Substitutions in a nanobody against a stress responsive alpha-beta barrel domain protein

The target is a stress responsive alpha-beta barrel domain protein from Bacillota.

Target sequence: MIQHIVMFKFKESANGKTKAENLREAKEKMMALKDQIPEIQEMEVHFAAEGAAPTNYDYILVSKFNNMEELAIYQKHPAHVAFGKFVTELREPDGRACMDYVL

Starting nanobody (the binder), numbered sequentially along the chain: QVQLVESGGGVVQPGRSLRLSCAASGFTLNSPEIGWYRQAPGKQRELVASIVVLFNYNYYADSVKGRFTISRDNSKNTMYLQMNSLKPEDTAVYYCAKPPRRRLPGDESVWGQGTQVTVSS

This is the structural model for those sequences.
Amino acid sequence: MIQHIVMFKFKESANGKTKAENLREAKEKMMALKDQIPEIQEMEVHFAAEGAAPTNYDYILVSKFNNMEELAIYQKHPAHVAFGKFVTELREPDGRACMDYVL
Amino acid sequence: QVQLVESGGGVVQPGRSLRLSCAASGFTLNSPEIGWYRQAPGKQRELVASIVVLFNYNYYADSVKGRFTISRDNSKNTMYLQMNSLKPEDTAVYYCAKPPRRRLPGDESVWGQGTQVTVSS
Repeated sequence: MIQHIVMFKFKESANGKTKAENLREAKEKMMALKDQIPEIQEMEVHFAAEGAAPTNYDYILVSKFNNMEELAIYQKHPAHVAFGKFVTELREPDGRACMDYVL
Repeated sequence: QVQLVESGGGVVQPGRSLRLSCAASGFTLNSPEIGWYRQAPGKQRELVASIVVLFNYNYYADSVKGRFTISRDNSKNTMYLQMNSLKPEDTAVYYCAKPPRRRLPGDESVWGQGTQVTVSS
């Protein structure tokens, strides 16, 4: 199994919406990919705790895949590509971190 | 019964255009992952273009960006692929398809029979 972890730092506002509104929309749209992309075995999205350091990331994706090949299929999937373009408008330019590790 | 039927293939010279159609019956073209695929001789089937409804986004493979345009006419339950500036590398059988959704029991993939596109001088 492969654990795929992604964190985002969001802009204070984007697309005429607040950070809180954009975080909620990004979570809803990310969770919708679970129905469209069969390679996703598990997926959770969480927001930063209230009172967390302001320099911390705002949004964390915790997901699982059977192997690196299926992770690559997910990453190239048109719905994931569309999400990537959507979230890029919402996050800071250098506001993405990712780690993949073996379970 | 769900069915997809492709049409519009043919033999054309490089630089010319073709428009493919995919007529759907037995369901509406509101599935988020219906798209165009192609298979060249000796190669695996590849995704060419897709309409991602959730994001109102048209996806294109890098090899066709700027030359191909996917569209949909819901009143005719038909999807189109406009292929401009065709190259010999675009020679393939083109399919429209609806892949299965993970969480819908009995939701099977649907593939058309394909339409041949041949680009040669």

All structures and effects on binding are computational predictions, not measurements.

1. The p.Arg102Asn form of the binder is predicted to grip the target less tightly than the starting design. Binder Arg102, in CDR3, has no steady target contact, and the variant cannot be placed reliably, so contacts do not explain the loss. The starting design is retained.

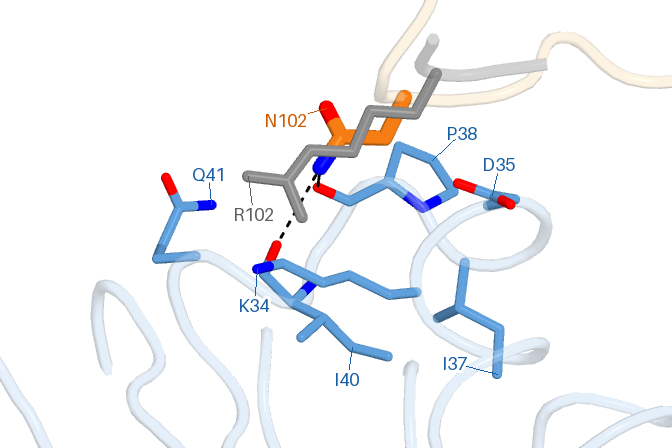
Binder p.Arg102Asn (old side chain gray, new orange) with target residues, including Lys34, Asp35 and Pro38, in blue. The close-ups each come from a single predicted structure, whose polar contacts are dashed; a bond that most other predictions lack is treated as absent in the text.

2. Judged against the best design so far, p.Tyr59Trp confers improved predicted binding. Both side chains at this CDR2 position rest against target Pro78 and Val81, and the larger indole probably covers this nonpolar helical patch more fully. The substitution is carried forward.

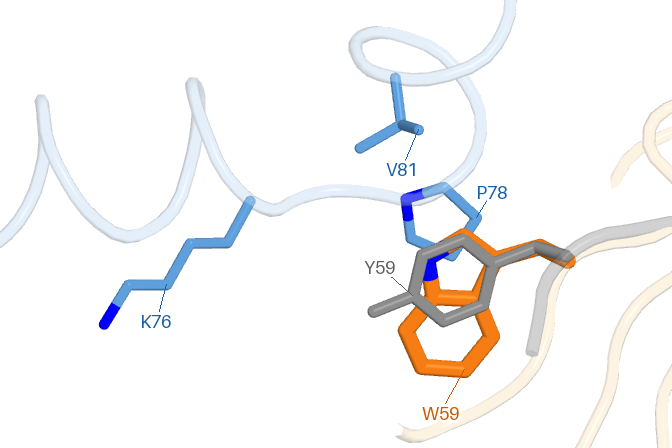
Binder p.Tyr59Trp with target Lys76, Pro78 and Val81.

3. Once p.Pro32Phe and p.Glu33Met are introduced in CDR1, the modelled interaction strengthens. Binder Pro32 meets only target Gln36, whereas phenylalanine also reaches Ala32, Leu33 and Ala79. Binder Glu33 grazes target Asp35 and Gln36, while methionine lies against His77. Binder Arg102 gains a backbone hydrogen bond with target Asp35. Added nonpolar burial may explain the gain, though neither substitution is tested alone. Both are kept.

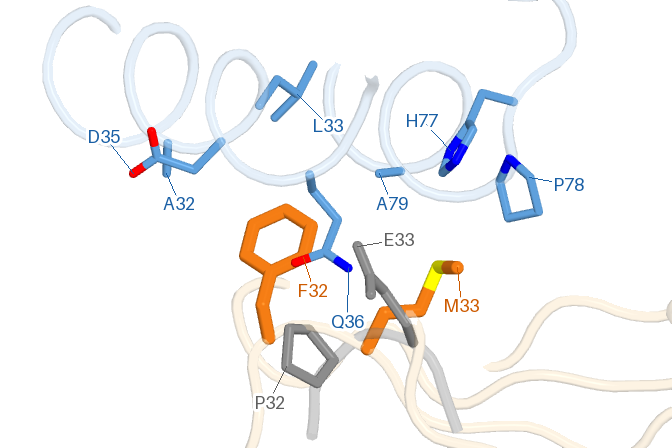
Binder p.Pro32Phe and p.Glu33Met with target Ala32, Leu33, Gln36, His77 and Ala79.

4. With p.Val52Lys, p.Leu54Glu and p.Arg103Lys, the binder is expected to bind far less tightly. Beforehand, binder Val52 sits on target Pro78, Ala79 and Ala82, binder Leu54 contacts target Lys29, and binder Arg103 forms a salt bridge with target Asp35. The variant has no dependable placement, but a charge on the nonpolar patch under Val52 is one plausible cost. None is kept.

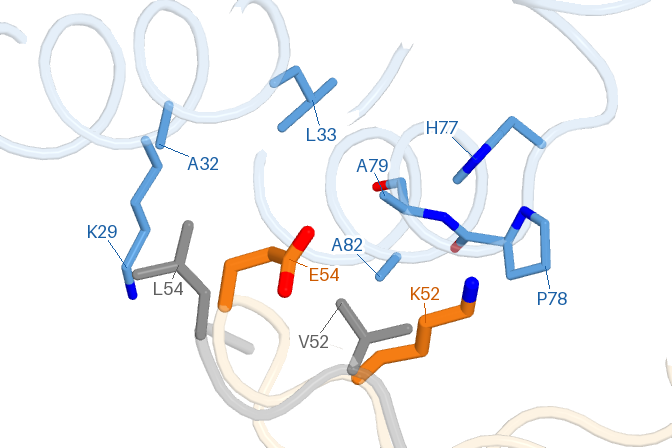
Binder p.Val52Lys and p.Leu54Glu, overlaid on the earlier design's pose, with target Lys29, Pro78, Ala79 and Ala82.

5. It would seem that p.Pro99Ser, p.Leu104Ile and p.Ser109Asp together leave predicted affinity higher. Before and after, binder position 99 only brushes target Gln36, and positions 104 and 109 make no lasting contact. However, the backbones of binder Pro100 and Arg101 now hydrogen-bond to target Gln36, and binder Met33 reaches target Pro78, while binder Arg102 loses its bonds to target Asp35 and Pro38. This suggests an indirect benefit from reshaping CDR3. All three are carried forward.

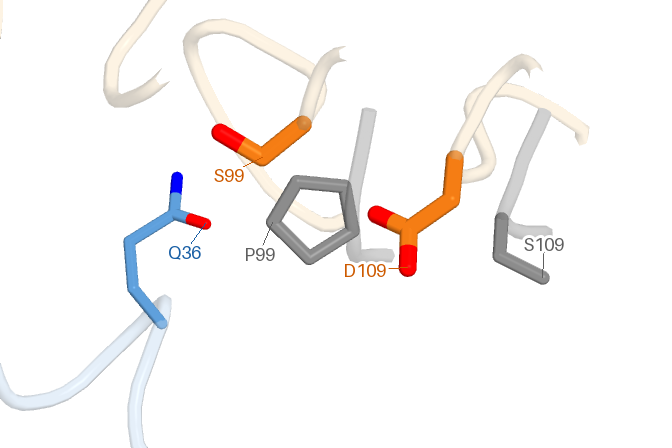
Binder p.Pro99Ser and p.Ser109Asp with target Gln36.

6. Following p.Phe55Ser, the binder is predicted to bind far more weakly. Binder Phe55, in CDR2, nestles among target Lys29, Leu33, Ala82, Phe83 and Phe86, bridging two helices. The variant yields no credible complex, presumably because a small polar side chain cannot fill this largely hydrophobic site. Phe55 stays.

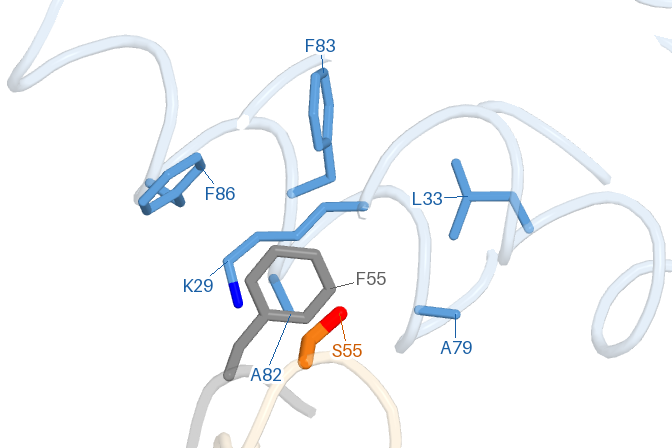
Binder p.Phe55Ser with target Lys29, Leu33, Ala82, Phe83 and Phe86.

7. The p.Tyr57Ile, p.Trp59Glu and p.Arg103Thr form of the binder is computed to grip far less tightly. Binder Tyr57 and Trp59 together cover target Pro78, Val81, Ala82 and Lys85, and binder Arg103 hydrogen-bonds to target Gln36. The variant's placement is uncertain. Removing two aromatic rings from the helix face is probably costly, although the three effects cannot be separated. All are discarded.

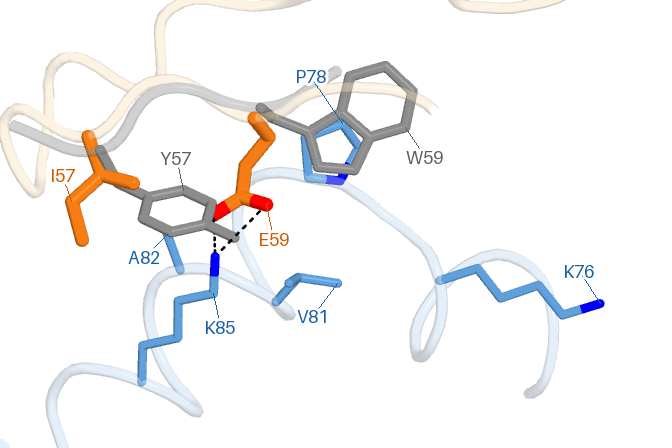
Binder p.Tyr57Ile and p.Trp59Glu with target Pro78, Val81, Ala82 and Lys85.

8. Judged against the best design so far, p.Phe32Met with p.Tyr57Thr confers greatly diminished predicted binding. Binder Met32 holds none of the phenylalanine's contacts, and Thr57 merely skims target Ala82, giving up Val81 and Lys85. Neighbouring contacts shift, with binder Phe55 losing target Leu33. Either missing ring could be responsible, and neither substitution is kept.

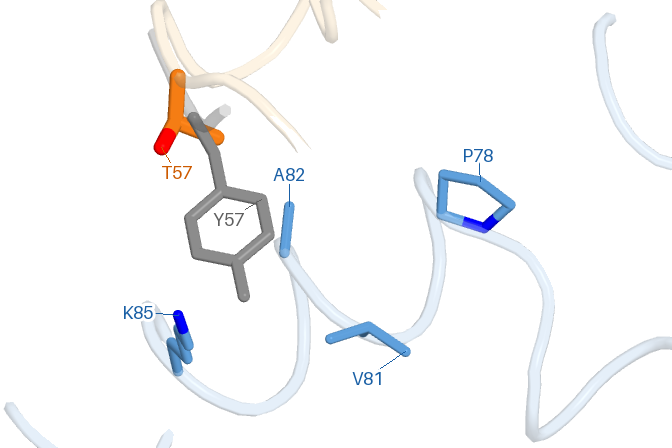
Binder p.Tyr57Thr with target Val81, Ala82 and Lys85.

9. Once p.Glu108Tyr is introduced, the modelled interaction weakens. Neither side chain at this CDR3 position steadily touches the target, but binder Arg103 no longer lies against target Asp35 and Gln36, suggesting an effect transmitted through the loop. Binder Glu108 stays.

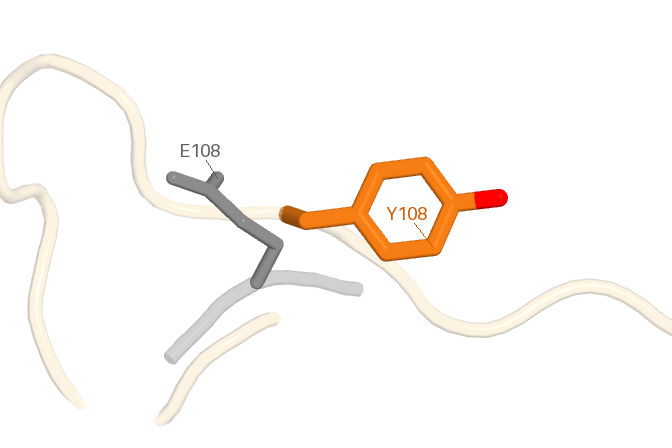
Binder p.Glu108Tyr, with no target residue near enough to draw.

10. With p.Pro100Asn and p.Arg103Tyr, the binder is expected to bind far less tightly. Binder positions 100, 101 and 103 all lose their hydrogen bonds to target Gln36, and the tyrosine finds no stable partner. Proline's rigidity and arginine's charge near target Asp35 may each help seat CDR3. Both substitutions are dropped.

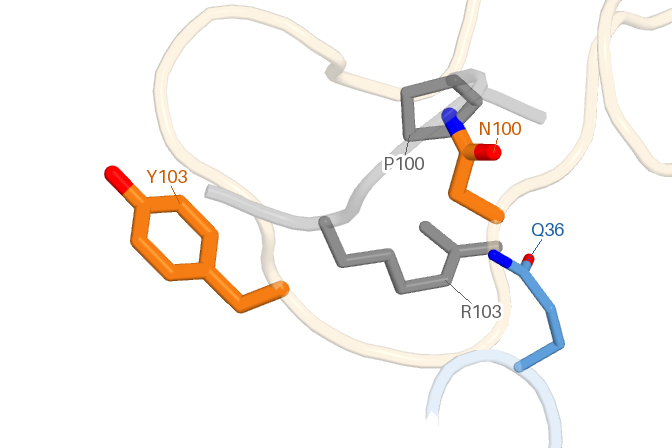
Binder p.Pro100Asn and p.Arg103Tyr with target Gln36, the old binder overlaid on the new pose.

11. It would seem that p.Pro100Tyr and p.Arg102Pro leave predicted affinity lower. Binder Pro102 settles against target Gln36 and Pro38, and binder Arg103 shifts to hydrogen-bond with the target backbone at Lys34, Ile37 and Ile40. These gains apparently do not offset the lost backbone bonds from binder positions 100 and 101 to target Gln36. Neither substitution is kept.

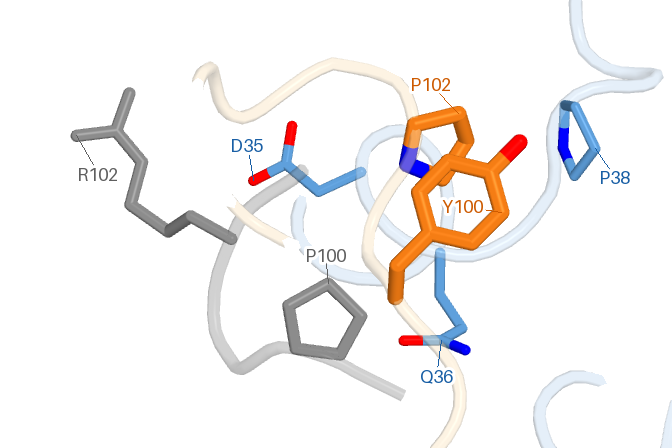
Binder p.Pro100Tyr and p.Arg102Pro with target Asp35, Gln36 and Pro38, the old binder overlaid on the new pose.

12. Following p.Phe32Leu, p.Trp59Tyr and p.Ser99Leu, the binder is predicted to bind far more weakly. Binder Leu32 retains only target Gln36, binder Tyr59 still covers target Pro78 and Val81, and binder Leu99 has no steady contact. The CDR3 backbone bonds to target Gln36 disappear, so reduced packing and a shifted loop may both contribute. None is kept.

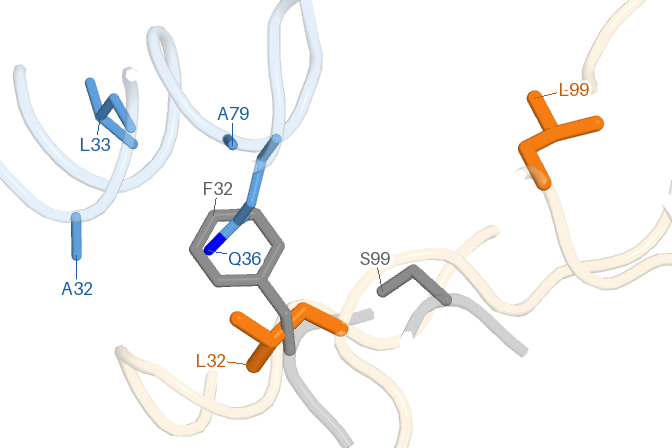
Binder p.Phe32Leu and p.Ser99Leu with target Ala32, Leu33, Gln36 and Ala79.

13. The p.Leu54Ala form of the binder is computed to grip less tightly. This CDR2 position trades packing against target Lys29 for a backbone hydrogen bond, and binder Arg103 loses its packing against target Gln36. Leucine probably covers the lysine's aliphatic stem better, and it is retained.

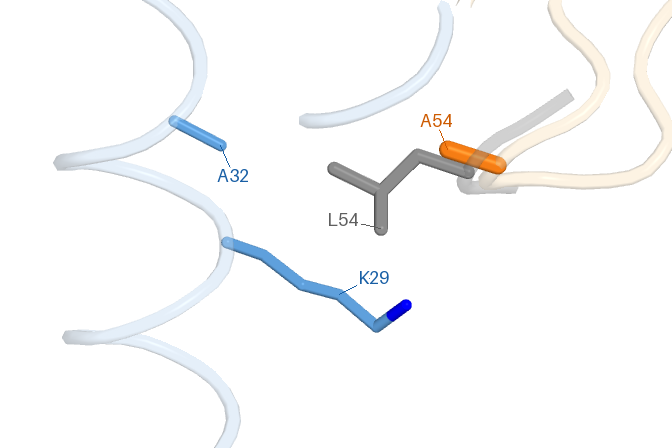
Binder p.Leu54Ala with target Lys29 and Ala32.

14. Judged against the best design so far, p.Ser99Tyr confers greatly diminished predicted binding. Binder Ser99 hardly touches the target, yet its replacement costs the bonds from binder Pro100 and Arg101 to target Gln36, and binder Phe32 loses target Leu33. A bulky residue here probably distorts CDR3, consistent with leucine in design 12. Serine stays.

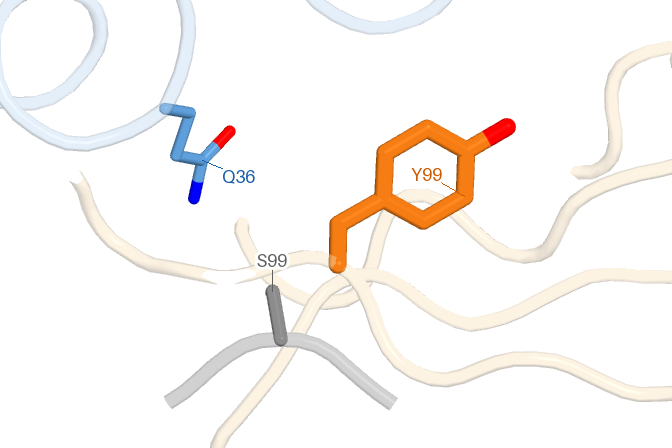
Binder p.Ser99Tyr with target Gln36.

15. Once p.Phe32Tyr, p.Phe55Trp and p.Arg101Lys are introduced, the modelled interaction weakens sharply. Beforehand, both binder phenylalanines contact target Leu33, and the binder Arg101 backbone bonds to target Gln36. No reliable complex emerges for the variant. The nonpolar sites may not accept an added hydroxyl or a larger ring, but no single cause is isolated. All three are discarded.

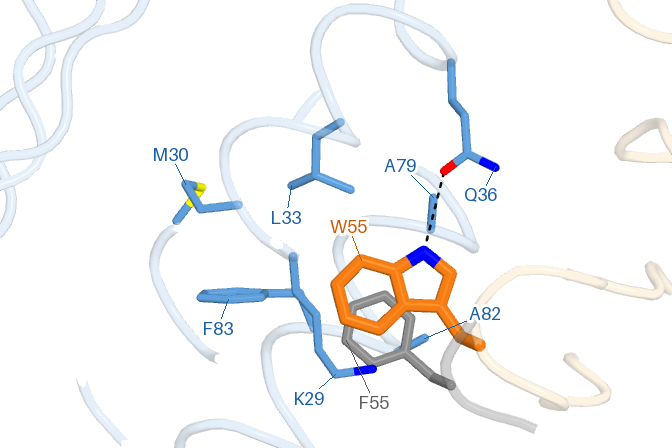
Binder p.Phe55Trp with target Lys29, Leu33, Ala82 and Phe83.

16. With p.Phe32Leu and p.Trp59Tyr, the binder is expected to bind far less tightly. Binder position 32 loses target Ala32, Leu33 and Ala79, and position 59 loses target Val81. CDR3 exchanges its backbone bonds to target Gln36 for bonds to target Asp35 and Pro38. A large loss thus arises even without the p.Ser99Leu of design 12, plausibly because the smaller side chains bury less surface. Neither is kept.

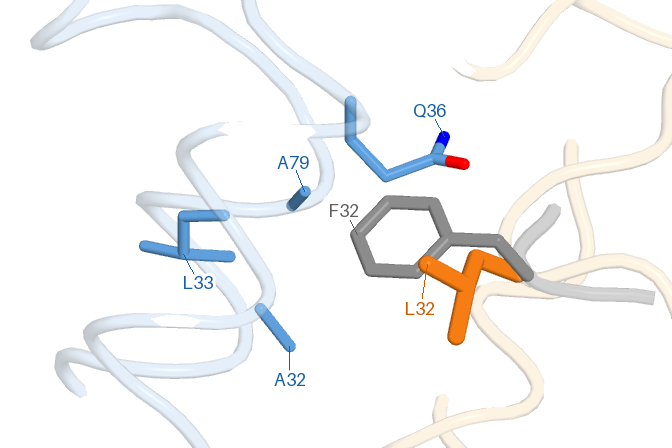
Binder p.Phe32Leu with target Ala32, Leu33, Gln36 and Ala79.

The best design overall is design 5, carrying p.Pro32Phe, p.Glu33Met, p.Tyr59Trp, p.Pro99Ser, p.Leu104Ile and p.Ser109Asp. It is predicted to bind far better than the starting design, with a confidently modelled interface.

Final sequence: QVQLVESGGGVVQPGRSLRLSCAASGFTLNSFMIGWYRQAPGKQRELVASIVVLFNYNWYADSVKGRFTISRDNSKNTMYLQMNSLKPEDTAVYYCAKSPRRRIPGDEDVWGQGTQVTVSS

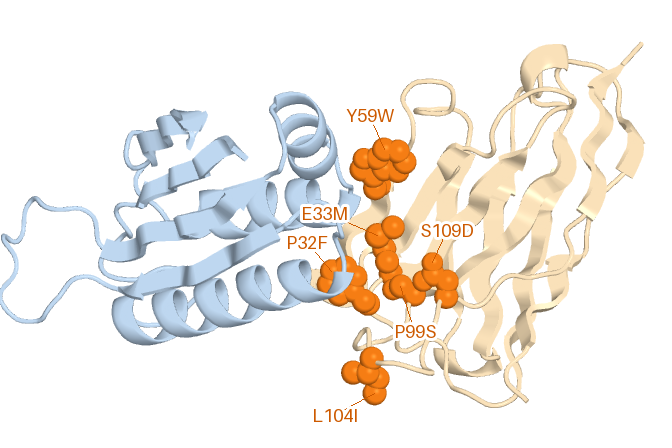
The final complex, with the target pale blue, the binder pale orange and side chains that differ from the start as orange spheres.

The predictions favor a binder that covers the target's two helices with nonpolar and aromatic side chains. Binder Phe55 fills the site around target Leu33, Phe83 and Phe86, binder Phe32 spans target Ala32, Leu33, Gln36 and Ala79, and tryptophan is preferred to tyrosine at binder position 59, over target Pro78 and Val81. Leucine is preferred to alanine at binder position 54. Binder Met33, Leu47, Val52 and Tyr57 complete this surface, though none is tested alone.

In CDR3, the predictions favor a small residue at position 99 and a loop that presents the Pro100 and Arg101 backbones to target Gln36, with binder Arg103 beside target Asp35. They disfavor shrinking the interface aromatics, adding bulk at binder position 99 and, less certainly, placing charges on the nonpolar helix face. Even binder residues without steady contacts, such as Glu108, can carry a predicted cost when replaced.